Scientist: The target is a bacterial SRPBCC family protein, with the sequence: MSRAFAVTRDIDRPVDQVWARLTDWDRAAPWLGVDAILADGATAVGTTLRFTARGKERVSEIAALDPGRSVTLRSRQGGVTADYTYAVEPAGPGSRVTLVADVATRGAWSLAGPAIRAAIRRTDAGQLDAFDRELAVT

The starting minibinder is: NESPEDKEENLKEIYRLIEEISEKDPAEPQIRPALLALAKEASKKMSYAKIVEILRKMLATLN

Folding the sequences together gives this model.
């Protein structure tokens, strides 16, 4: 996979609060930048997240989970696989959240690899800023 | 060897395929301008017919 982006944000809240909000999928649509999202079960490896953006339904799977610490959301569409890894760790009295987006392309889609990574970066590199704003509106 | 008539027809098909891929692709409107730019650069090195073939292969993977 090739890195589309990696961003970090310090949030002035305890790790357990940040993790709880991050994995509260029912309230994730505003900071994910999608219209709606629904998990088909508890936060666990293999759980499917179904979300709607711009009138289209898309699916991600929880591909990896270290409870209270990190979660990887994987999506596959066409010749593109995208992994979004969210990690939360203590940073003094608050938390440090990291989001890493990695992309794999196959076949003819590899010609568009750099453009796909740029589009992902443009769309989603601001997610942690939006997440912090959602925390402030609690 | 593309005739002028074949070039015109293939160029229309390139635009049509890019629109269809953009409608079906999860990257949506953000990928459309990137695909247009890549098709433009590719046309400097390959025929429009070859670009149509590549775009059709990409579209086929979206189902």
């Amino acid at each position: 996979m090739s890195r589309a982006f990696a961003v970090t944000r310090d949030i002035d809240r305890p790790v357990d609060q940040v993790w709880a909000r991050l994995t509260d999928w029912d309230r994730a649509a505003p900071w994910l930048g999608v219209d709606a999202i629904l998990a088909d079960g508890a936060t666990a490896v293999g759980t499917t997240l179904r979300f709607t953006a711009r009138g289209k339904e898309r699916v991600s799977e929880i591909a990896a989970l270290d409870p209270g610490r990190s979660v990887t959301l994987r999506s596959r569409q066409g010749g593109v696989t995208a992994d979004y890894t969210y990690a939360v760790e203590p940073a003094g009295p608050g938390s440090r959240v990291t989001l890493v987006a990695d992309v794999a392309t196959r076949g003819a889609w590899s010609l568009a690899g750099p453009a796909i990574r740029a589009a992902i970066r443009r769309t989603d590199a601001g997610q942690l800023d939006a997440f912090d704003r959602e925390l402030a509106v609690t | 060897n593309e005739s002028p008539e074949d070039k015109e027809e293939n160029l229309k098909e390139i635009y049509r395929l890019i629109e269809e891929i953009s409608e079906k692709d999860p990257a949506e409107p953000q990928i459309r301008p990137a695909l247009l730019a890549l098709a433009k650069e590719a046309s400097k090195k390959m025929s429009y017919a070859k670009i149509v073939e590549i775009l059709r292969k990409m579209l086929a993977t979206l189902n």

All structures and binding effects discussed here are computed, not measured.

The first trial makes binder mutations E28F and L38F. E28, in a loop, has no steady target contact, while L38 in helix 2 rests against target L111 and A112. What happens?

Colleague: Predicted affinity increases greatly, and this design becomes the reference. F28 reaches target V80, F38 keeps the leucine's partners, and binder K24 and D25 pick up target Q77. The rings probably bury more nonpolar surface, though their contributions can't be separated here.

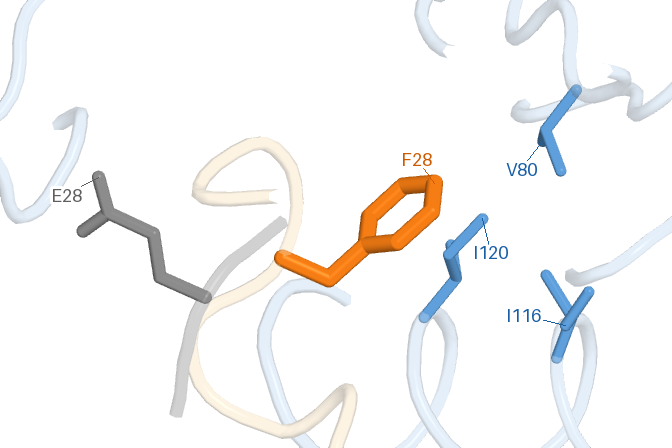
E28F near target V80, I116 and I120, with the old binder overlaid on the new pose, the old side chain gray, the new orange and target residues blue. Here and below, any dashes link polar atoms that lie close in one sampled model; the text counts only contacts that most of the models share.

Scientist: Next come D25L and F38V. Loop residue D25 touches target Q77, and F38 lies against target L111 and A112.

Colleague: This is a poorer predicted binder, so the reference stands. L25 adds target W109 and V38 keeps the same neighbors, but binder I21, P26 and F28 lose contacts. Either mutation might shift how the binder sits.

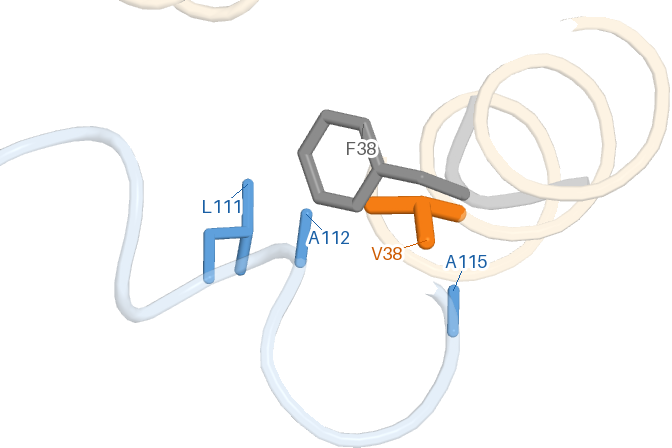
F38V beside target L111, A112 and A115.

Scientist: What about D25A with L62F? D25 meets target Q77, and L62, in the C-terminal loop, touches target Q77 and W109.

Colleague: The pair is favored by the calculation and carried forward. A25 only grazes Q77, while F62 adds target G78. Binder A27 and Q30 gain hydrogen bonds to target Q77 and T123, respectively. A smaller residue 25 may let the loop settle, and the ring may suit the surface around W109.

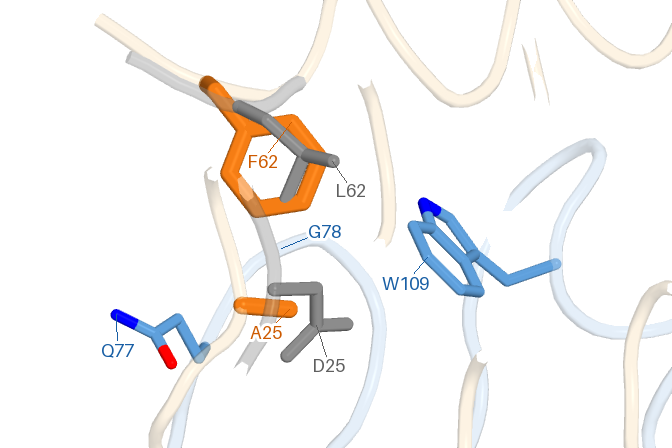
L62F and D25A with target Q77, G78 and W109.

Scientist: Now F28N and F62N. In the reference, F28 lies along target S75 to Q77 and V80 to A82, and F62 covers target Q77, G78 and W109.

Colleague: Together they are predicted to destabilize the complex and are dropped. N28 retains only Q77, while N62 hydrogen-bonds to Q77 and still touches W109. Small amides probably can't replace the rings' broad packing.

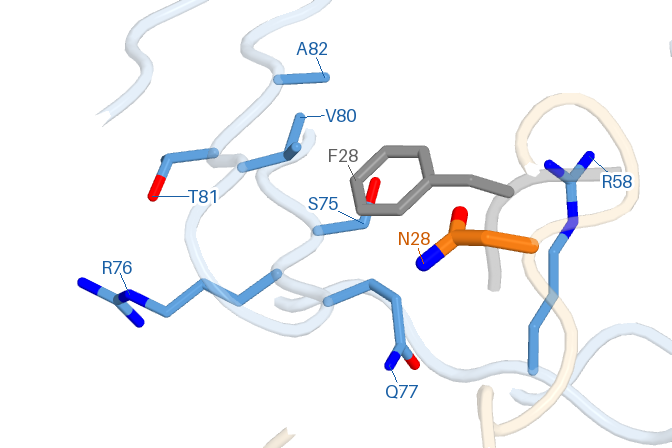
F28N with target R58, S75 to Q77 and V80 to A82.

Scientist: And I21M with A34L? I21 in helix 1 touches target W109, and A34 in helix 2 faces target A115 and I116.

Colleague: Predicted affinity decreases sharply, so neither stays. Both keep their partners, but binder P26 and F28 lose contacts along target S75 to Q77. Leucine may wedge the facing helices apart, although methionine could also contribute.

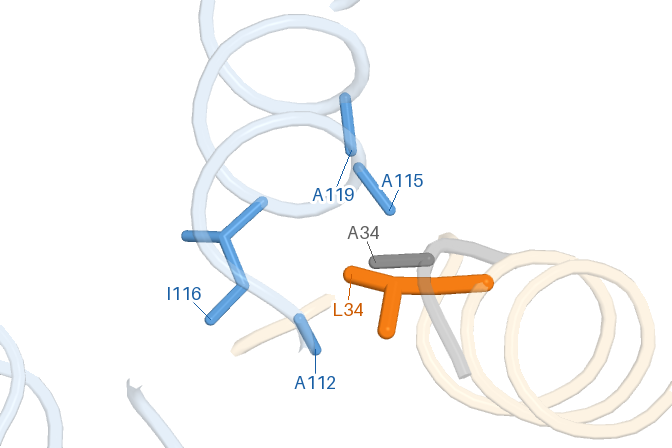
A34L opposite target A112, A115, I116 and A119.

Scientist: How does F38V fare alone, replacing the ring against target L111 and A112?

Colleague: It underperforms badly in silico, and F38 remains. Valine touches the same residues, yet binder F28 loses target S75, R76 and A82. Bulk at position 38 may support a pose that also seats the loop.

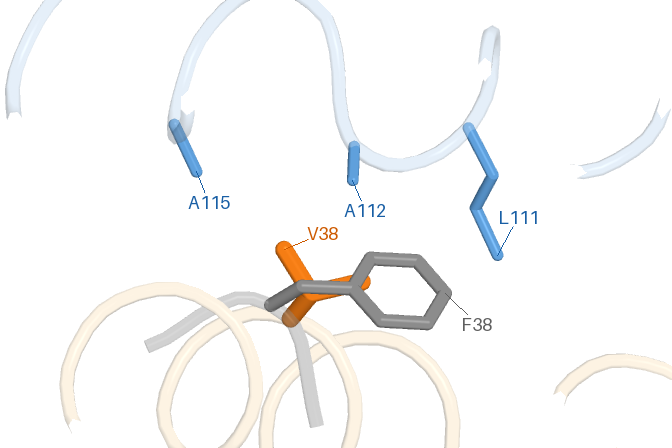
F38V with target L111, A112 and A115.

Scientist: Take A27F and F28L. Loop residue A27 hydrogen-bonds through its backbone to target Q77, and F28 spans the target strands around Q77 and V80.

Colleague: The calculation strongly disfavors them, leaving the reference unchanged. F27 touches target R58 and Q77 without that bond, and L28 leaves the strands for target I120. Binder Q30 also loses target T123, suggesting that the loop's rearrangement spreads into helix 2.

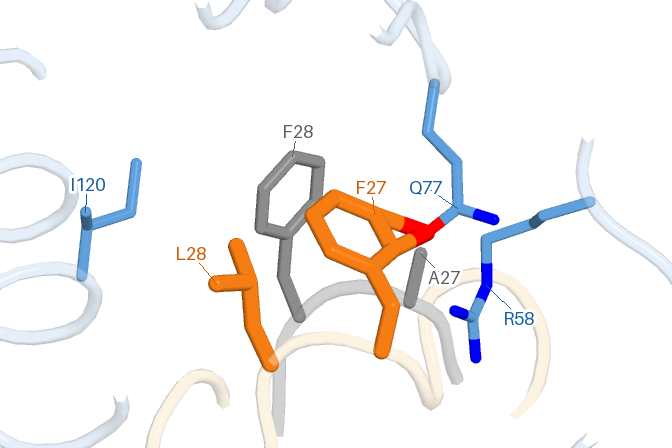
F28L and A27F near target R58, Q77 and I120, with the old binder overlaid on the new pose.

Scientist: What of Q30G and T61S? Q30 in helix 2 contacts target A119 and I120 and hydrogen-bonds to T123 and D124. T61 in helix 3 touches target G78 and hydrogen-bonds to W109.

Colleague: Predicted affinity decreases, and both are set aside. G30 merely brushes A119 and T123, while S61 keeps the W109 bond but loses G78. Losing glutamine's bonds is a plausible cause, as is glycine's tendency to loosen helices, but neither mutation is isolated.

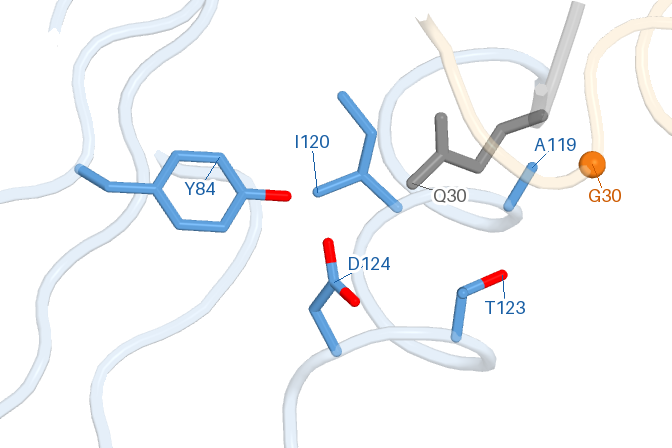
Q30G with target Y84, A119, I120, T123 and D124.

Scientist: Suppose F28L comes with A27M, again replacing the ring on the target strands and the alanine bonded to target Q77.

Colleague: That gives a much poorer predicted binder, so the reference holds. M27 keeps the backbone bond and adds target R58, S75 and R76, but L28 touches only target V80. Both F28L variants lose most of their strand contact, which suggests the ring matters.

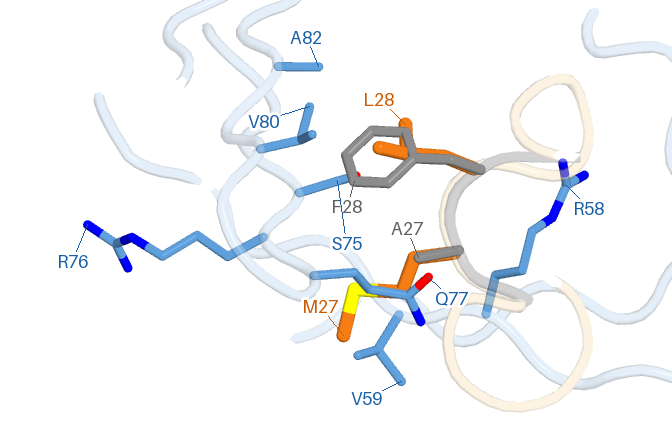
A27M and F28L with target R58, V59, S75 to Q77, V80 and A82.

Scientist: And A27N alone, where alanine contacts just target Q77?

Colleague: It is predicted to stabilize the complex and becomes the reference. N27 preserves the Q77 bond and adds hydrogen bonds to the backbone of target V59 and R76. Its amide, both donor and acceptor, seems suited to bridging these strands.

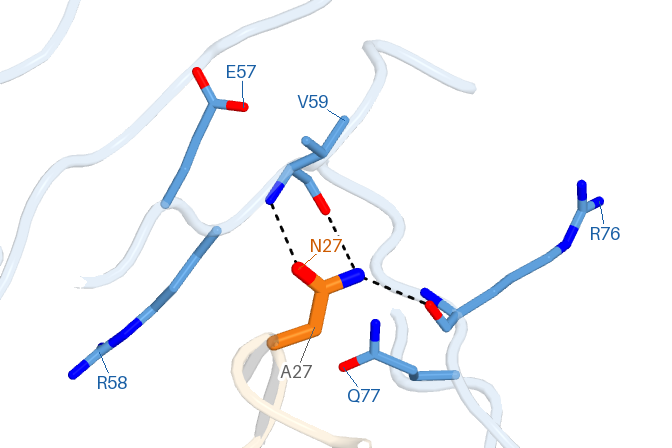
A27N among target E57, R58, V59, R76 and Q77.

Scientist: Then N27Y replaces that link to target V59 and R76 with an aromatic side chain. What follows?

Colleague: A large decrease in predicted affinity, so N27 stays. Tyrosine keeps the Q77 bond and reaches the backbone of target V80, but gives up V59 and R76. It is probably too long to make the same bridge.

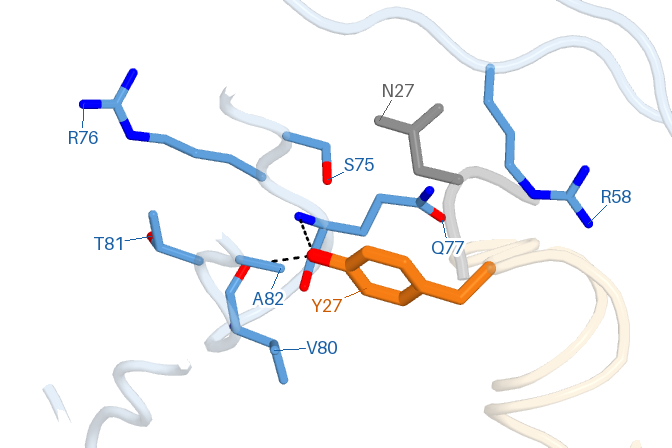
N27Y with target R58, S75 to Q77 and V80 to A82.

Scientist: What does T61Y do? The threonine touches target G78 and hydrogen-bonds to W109.

Colleague: Predicted affinity is about the same, and the reference keeps T61. Tyrosine spreads across target G78, G79, R106 and W109 without threonine's hydrogen bond. The extra packing may simply offset that loss.

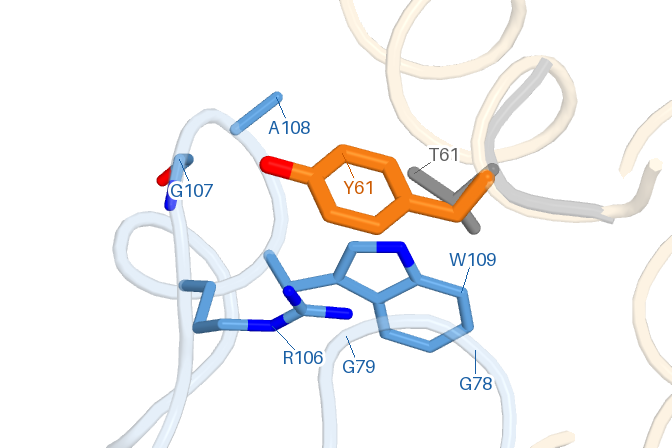
T61Y beside target G78, G79 and R106 to W109.

Scientist: Consider A25I with A34L. A25 now rests on target Q77, and A34 on target A115 and I116.

Colleague: They are predicted to destabilize the complex substantially and aren't kept. Their own partners persist, but binder E23 loses its salt bridge to target K56, and binder N27 its bond to target V59. Both A34L trials disturb the loop, hinting at crowding at position 34, though each includes another mutation.

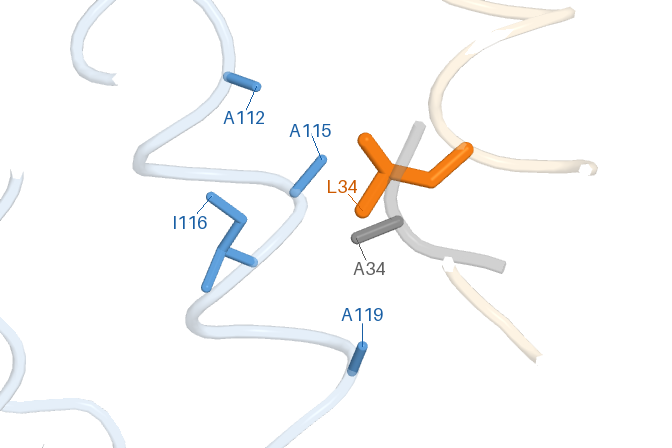
A34L with target A112, A115, I116 and A119.

Scientist: How about F28T and T61E? F28 covers the target strands, and T61 meets target G78 and W109.

Colleague: This pair underperforms by a wide margin in silico and is discarded. T28 scarcely reaches target Q77. E61 shifts toward target G107 and W109, with hydrogen bonds to R106 and A108. Those additions probably can't make up for the missing ring.

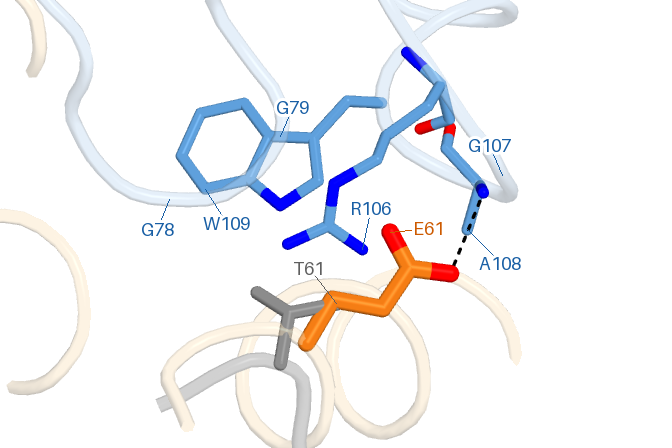
T61E near target G78, G79 and R106 to W109.

Scientist: Next are N27D and I54V. N27 bonds to target V59, R76 and Q77, and I54 in helix 3 leans on target L111.

Colleague: They are strongly disfavored by the calculation, so the reference stands. D27 keeps the V59 and Q77 bonds and touches target R58, but loses R76, perhaps because its carboxylate can't donate a hydrogen bond. V54 still meets L111, though its smaller size could also cost something.

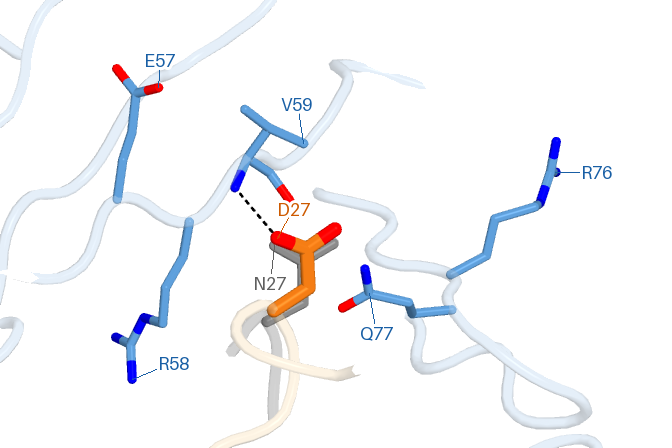
N27D with target E57, R58, V59, R76 and Q77.

Scientist: And K57E, reversing the charge of a helix 3 residue that touches target A108?

Colleague: The calculation shows essentially no change, and K57 is retained. Glutamate only skims A108. Neither side chain forms a salt bridge with the target, which may explain the indifference.

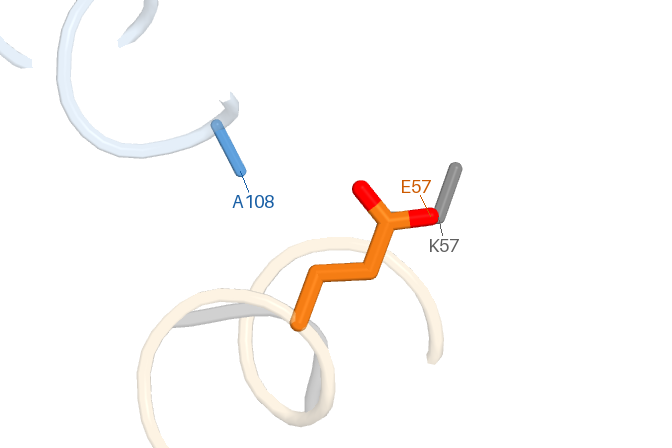
K57E beside target A108.

Scientist: Which design is best overall?

Colleague: The one carrying D25A, A27N, E28F, L38F and L62F. It is a far better predicted binder than the start, with a confidently modelled interface. Its sequence is: NESPEDKEENLKEIYRLIEEISEKAPNFPQIRPALLAFAKEASKKMSYAKIVEILRKMLATFN

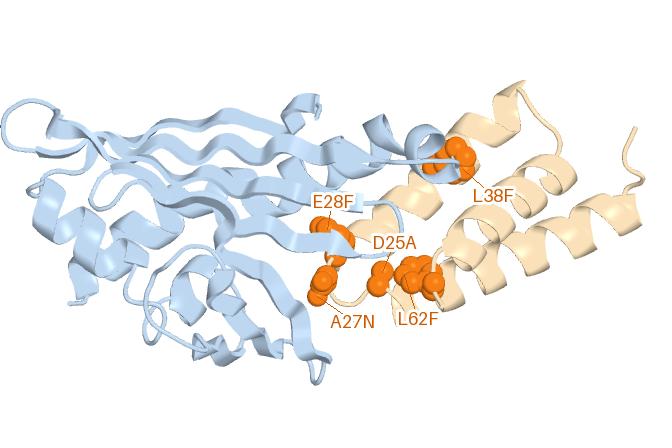
The whole final complex, with the target pale blue, the binder pale orange and side chains that differ from the start as orange spheres.

Scientist: So what does this target want from a binder?

Colleague: The predictions favor asparagine at binder position 27, bridging the backbone of target V59 and R76, and a large hydrophobic residue, phenylalanine, at 38 against target L111 and A112. Single mutations support both, and argue against tyrosine at 27 and valine at 38.

Paired mutations suggest, less certainly, phenylalanine at 28 across the target strands and at 62 against target W109. They also point to glutamine at 30, bonding to target T123 and D124, and alanine at 25 and 34. Position 57 tolerates glutamate and 61 tolerates tyrosine, without predicted gain. The calculation disfavors designs that remove the ring at 28, put aspartate at 27 or glycine at 30, or place leucine at 34 against the target helix.